The target is a bacterial SCP2 domain-containing protein: MPEFPSVEWFRAAADLLNASDSFKRLGTCDAEMGVQVGDRYFEIDFEAFEVKDVKEIDAKRAEELDFVLVQSPEAWRAMIEDIQKNGRATHEYTLNSLDLRSAEEFARGKDYHRRDTFYRFNQTFQEFFDMAAKIPTTFPAGVA

The starting binder was a nanobody, numbered sequentially along its chain: EVQLVESGGGLVQAGGSLRLSCVASGITISGNLMAWYRQPPGNERDWVATIHGDSARYADSVKGRFTVSRDNAKNTLYLQMNSLEPEDTATYYCWDFGNKIWGQGTLVTVSS

This is the structural model for those sequences.
Amino acid sequence: MPEFPSVEWFRAAADLLNASDSFKRLGTCDAEMGVQVGDRYFEIDFEAFEVKDVKEIDAKRAEELDFVLVQSPEAWRAMIEDIQKNGRATHEYTLNSLDLRSAEEFARGKDYHRRDTFYRFNQTFQEFFDMAAKIPTTFPAGVA
Amino acid sequence: EVQLVESGGGLVQAGGSLRLSCVASGITISGNLMAWYRQPPGNERDWVATIHGDSARYADSVKGRFTVSRDNAKNTLYLQMNSLEPEDTATYYCWDFGNKIWGQGTLVTVSS
């Protein structure tokens, strides 16, 4: 069972999304999406009609991406569990809702023009995370 | 050469059962993330179930009726389909995420 977070988990989400007809209907997306969970960073590269690459990166590389999604490990787990329970994110747990409710920015980036990519392709990134409904998932011990 | 071969499809009456097999050759599927998909005639390919190790997730339309399992000694993935309905008529495919390969598919026809 792939653990969240891990390259294996994000690659499973990417593979499921790439096989999805709804993803193709959303149109092209070119974006370097980062995901920060605790002290670990991941890069998911969208190119045209596919997720082209998934890799674990360091904090320095993460600062160079279009944006990085940031919340606590507990909040990431809650979001994934909501998707798994309901088949997709409920209103409370959509990326847009998490961004609107965050006391700090959820989608972060040094260059605000590049960070705008999060908003421009928001539905594409939401469909990526909605693939969690299809992934048998474990979480690290001690995450509540 | 890496290959997945599905078998076990056929004609069955509504309410019946079938067990599909997906035999892997040229790779070992033990512990791999794998899936079953189906393509109804004239429609898009739909996700049915995903398995990793002993854990699985199912599409709502098949939950409680279908069970995915694997036999690592036989390098084989199974789909047990119970309480079949005409809407389950499709070509069923297995997919290996690690090697990114599809099988050739096996046709299941459920008559009313």

Every structure and binding effect here was predicted by computer, not measured.

The first design made the binder mutations T50S and A56L, and predicted affinity fell far below that of the starting nanobody. T50 had hydrogen-bonded to the backbone of target K134 and rested against P136, which binder A56 grazed. The variant could not be placed confidently, so the cause was unclear.

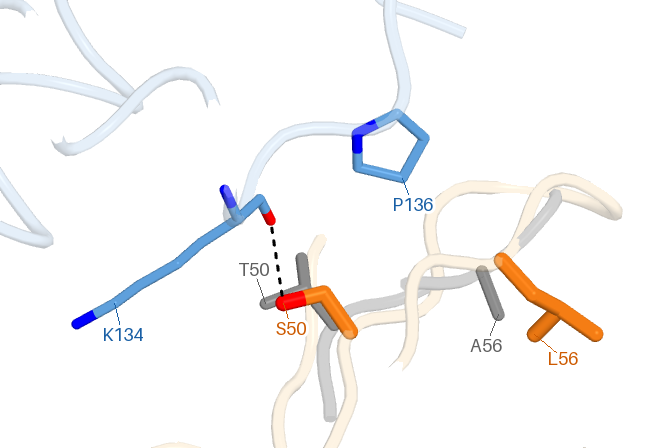
T50S and A56L near target K134 and P136, with old side chains gray, new ones orange and target residues blue. These views use one predicted model apiece and draw its polar contacts as dashes; the text goes by what most predictions agree on, which may be fewer bonds.

With H52W and R57A, the binder was expected to grip far more loosely. H52 had hydrogen-bonded to target E8 and the M1 backbone, while tryptophan only pressed against P2, E8 and A12. R57 had lain across target Q84 and A133 through P136, hydrogen-bonding to the Q84 and A133 backbones, while alanine reached just K134. Either loss could have mattered.

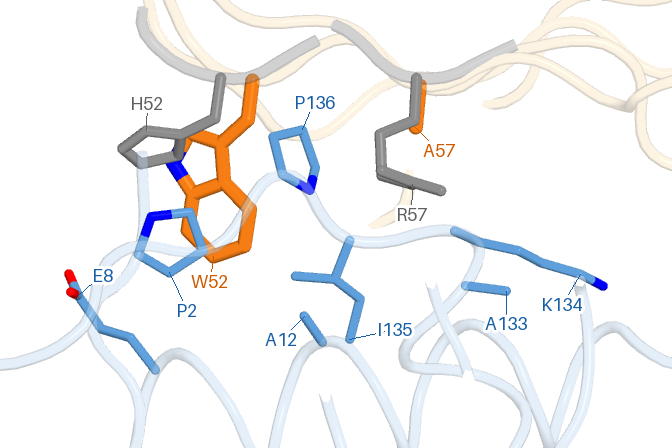
H52W and R57A near target P2, E8, A133 and K134.

The H52I and R57G design performed far worse than the starting binder in the prediction. Isoleucine touched target P2, E8 and P136 without histidine's hydrogen bonds. Glycine, having no side chain, gave up arginine's broad hold and merely brushed target P136.

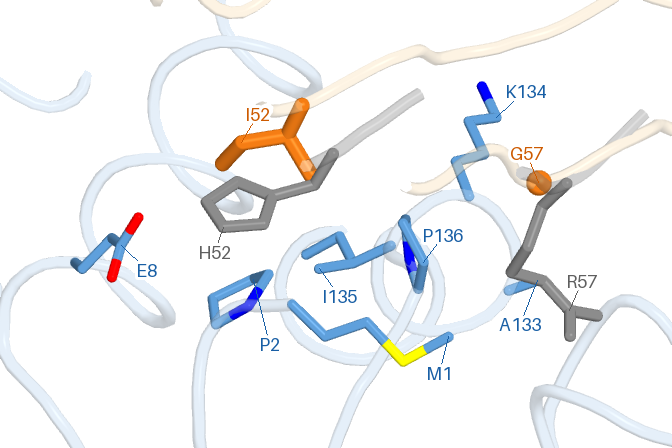
H52I and R57G near target P2, E8, A133 and P136.

The model said H52F with F97N greatly weakened the interface. No reliable pose emerged to show why, though the small, polar asparagine replaced a ring that had covered target D15 and L16.

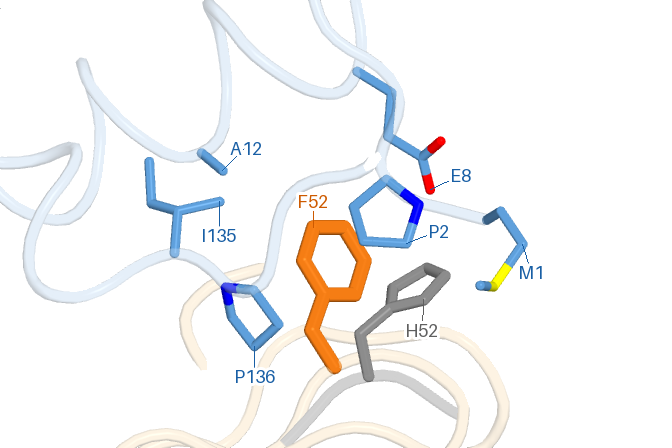
H52F near target M1, P2 and E8.

For N32R with G53D, the takeaway was that predicted binding improved, making this design the current lead. Neither position had held a steady contact, and afterwards only D53 skimmed target M1. Contact with target A12 passed from binder L33 to F97, but such small shifts did not explain the gain.

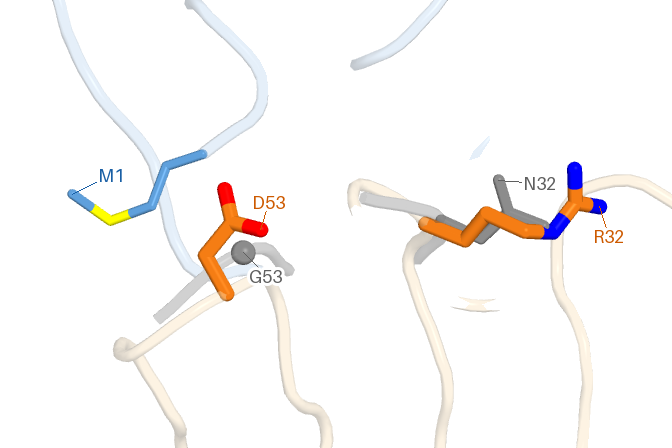
G53D and N32R, shown with target M1.

Following F97Y and K100R, computed affinity dropped far below the current lead's. F97 had sat against target A12, D15 and L16, and binder K100 against that same D15. Both swaps were chemically conservative, yet the model found no convincing placement, leaving the reason open.

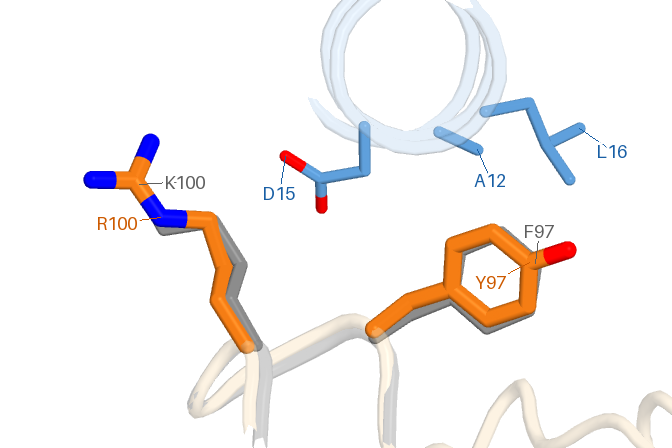
F97Y and K100R laid onto the earlier design's pose, near target A12, D15 and L16.

Once L33F and F97L were made, the binder was predicted to grip more tightly, and both joined the current lead. L33 had touched only target P2, whereas phenylalanine also reached E8, A12, I135 and P136. Binder L97 kept the contacts with target A12, D15 and L16. The pair plausibly filled this largely nonpolar surface better, even though binder H52 lost its hydrogen bond to target M1.

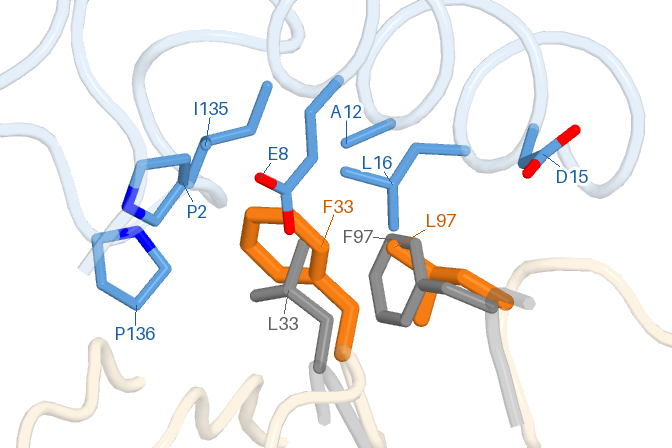
L33F and F97L near target P2, A12, D15, L16, I135 and P136.

The S55A and N99T design was modelled as performing on par with the current lead, and was not kept. Alanine leaned on target M1 as serine had, suggesting the hydroxyl was dispensable. Binder position 99 had no lasting contact either way.

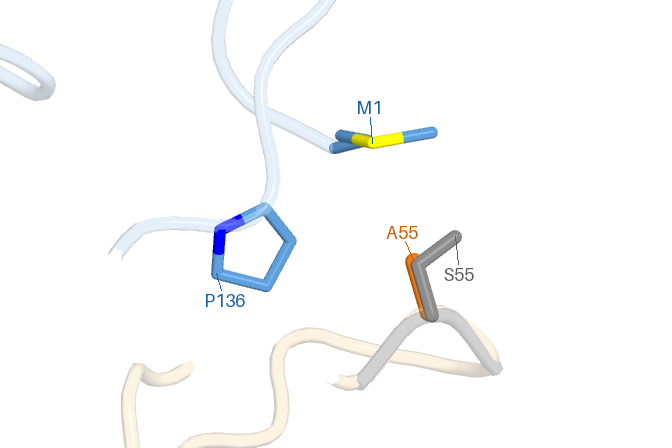
S55A near target M1 and P136.

According to the model, S30K with G98K weakened the interface. Binder position 30 stayed out of steady contact. K98, like the glycine before it, only grazed target D15, forming no salt bridge despite their opposite charges. The contacts offered no clear cause.

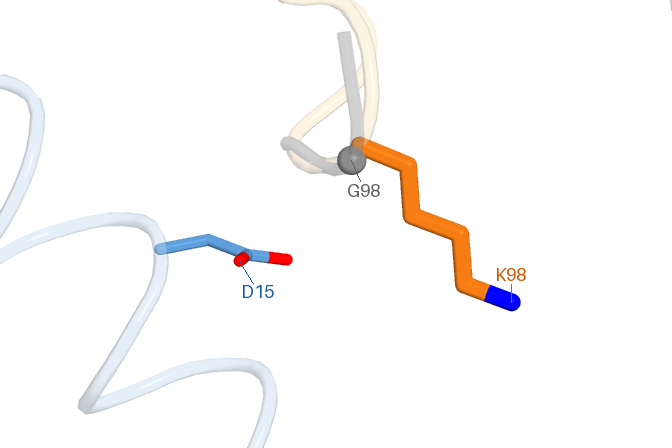
G98K near target D15.

The verdict on S30K with S55A was that predicted binding held steady, so the current lead stayed. K30 again found no stable partner, and A55 kept target M1 while picking up P136, which binder F33 lost. Since S30K was tolerated here, G98K was the likelier problem in the previous design.

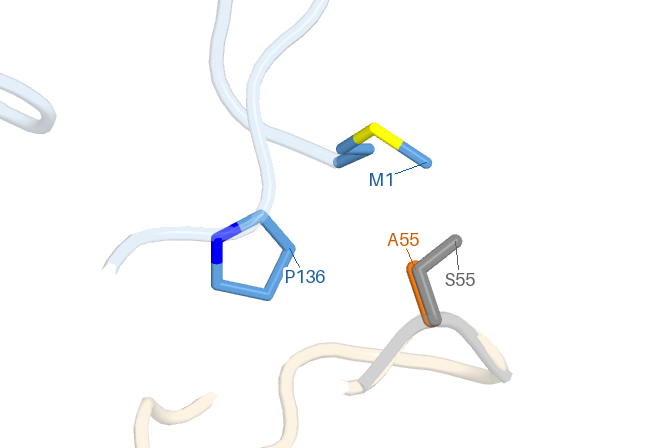
S55A beside target M1 and P136.

Modelled affinity decreased sharply after H52I and G98D. Isoleucine traded histidine's contact with target P2 and hydrogen bond to E8 for a contact with P136. Binder D98 put a negative charge beside target D15, so repulsion may have contributed, though neither mutation was tried alone.

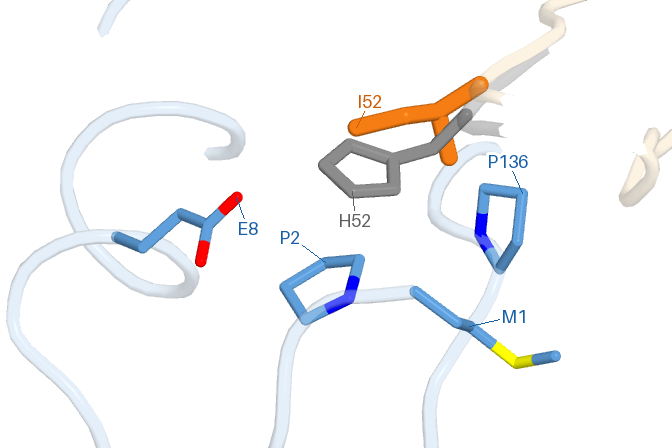
H52I near target M1, P2, E8 and P136.

Carrying H52W and K100H, the binder was expected to hold on far more loosely than the current lead. Tryptophan lost the hydrogen bond to target E8 but spread across M1, P2, E8, A12, I135 and P136. It may have crowded its neighbors, since binder F33 and T50 both lost target P136, and F33 also lost P2. Binder H100 hydrogen-bonded to target D15, replacing lysine's salt bridge to target E50.

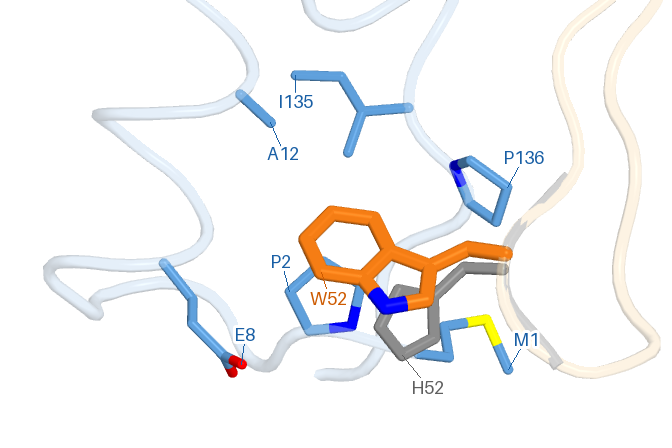
H52W near target M1, P2, E8, A12, I135 and P136.

In the prediction, the G31P and L97F design fared worse than the current lead. Binder position 31 made no steady contact before or after, and F97 met the same target A12, D15 and L16 as leucine. Binder F33 lost target P136, while H52 regained its bond to target M1. The bulkier ring or a proline-stiffened loop could have been responsible.

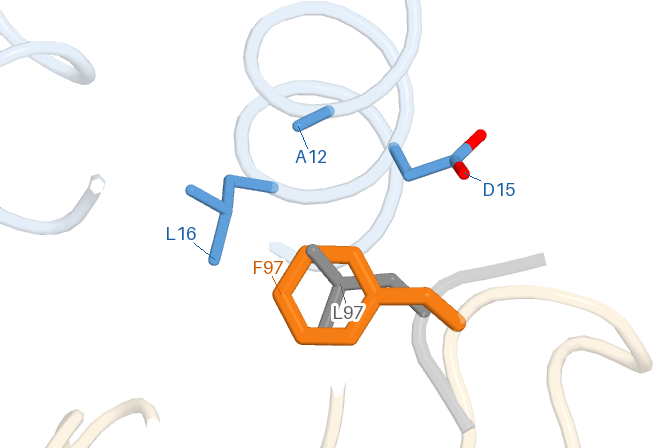
L97F near target A12, D15 and L16.

The model indicated that H52V with N99T strengthened the interface, and this design became the current lead. Valine gave up the hydrogen bond to target E8 and nestled against M1, P2 and P136, while binder T99 made no steady contact. Elsewhere in the binder, F33 took over target L16 from L97, S55 reached target P136, and R45 gained a backbone hydrogen bond to target D21. N99T had changed little alongside S55A, so valine's compact, nonpolar fit was the likelier explanation.

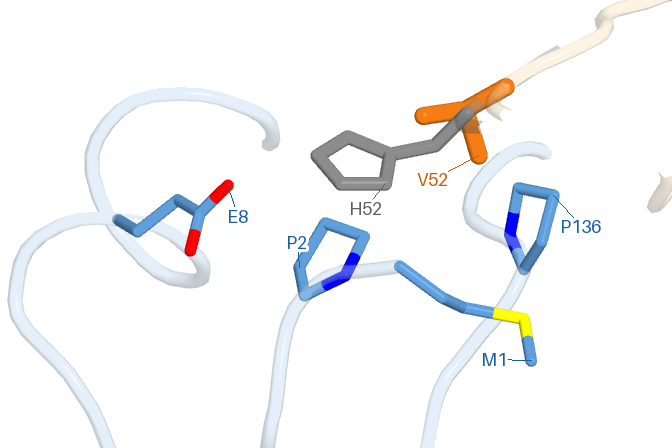
H52V near target M1, P2, E8 and P136.

The upshot of F33I with D53S was that predicted binding deteriorated. F33 had spanned target P2, L16, I135 and P136, but isoleucine reached only P2. Binder D53 had by now formed a hydrogen bond to the backbone of target M1, a residue that serine scarcely met. Both losses may have counted.

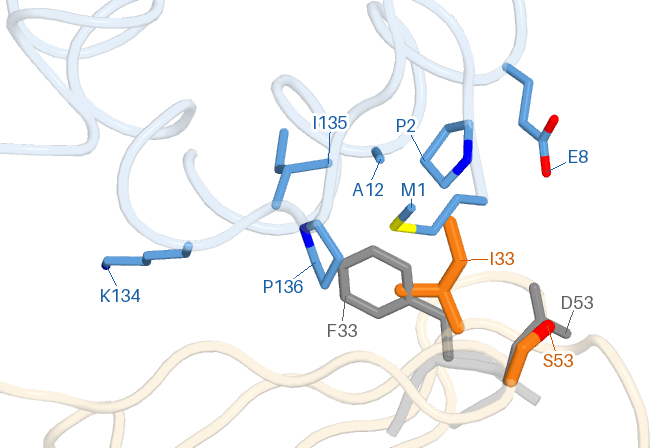
F33I and D53S near target M1, P2, I135 and P136.

After R57F and W95K, computed affinity fell steeply relative to the current lead. Phenylalanine covered the same target residues as arginine but could not hydrogen-bond to the Q84 and A133 backbones. Binder W95 had lain along target D15, L16 and A19, whereas lysine only brushed A19. Two separate footholds were thus eroded at once.

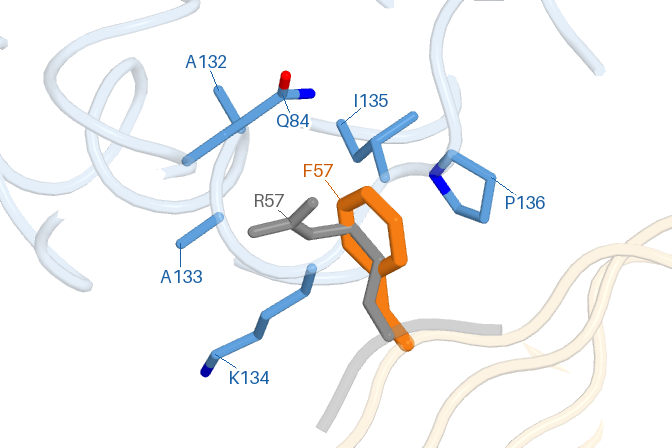
R57F near target Q84, A133, K134, I135 and P136.

The best design carried N32R, L33F, H52V, G53D, F97L and N99T. It had a confidently modelled interface and was predicted to bind far better than the starting nanobody.

Its sequence: EVQLVESGGGLVQAGGSLRLSCVASGITISGRFMAWYRQPPGNERDWVATIVDDSARYADSVKGRFTVSRDNAKNTLYLQMNSLEPEDTATYYCWDLGTKIWGQGTLVTVSS

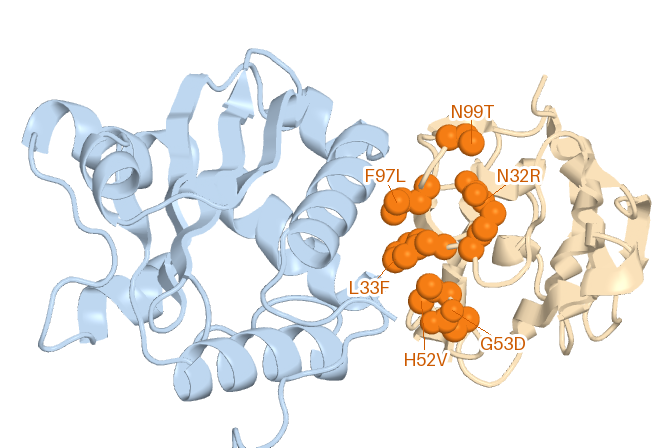
The final complex, with the target pale blue, the binder pale orange and side chains that differ from the start as orange spheres.

For this target, the predictions favor well-fitted nonpolar side chains backed by hydrogen bonds to the target's backbone, although paired mutations make each position's share an inference. Around target P2 and P136, that means an aromatic ring at binder position 33 and a compact valine at 52. Along the target helix bearing A12, D15, L16 and A19, it means tryptophan at binder position 95 and leucine at 97.

The favored polar anchors are binder T50, D53 and R57, which bond to the target backbone at K134, at M1, and at Q84 and A133, respectively. The best model also has salt bridges from binder E44 to target R25 and from binder K100 to target D15. The predictions argue against replacing the binder's T50, R57, W95 or K100, placing isoleucine, phenylalanine or tryptophan at 52, adding a polar group at 97, or putting either charge at 98.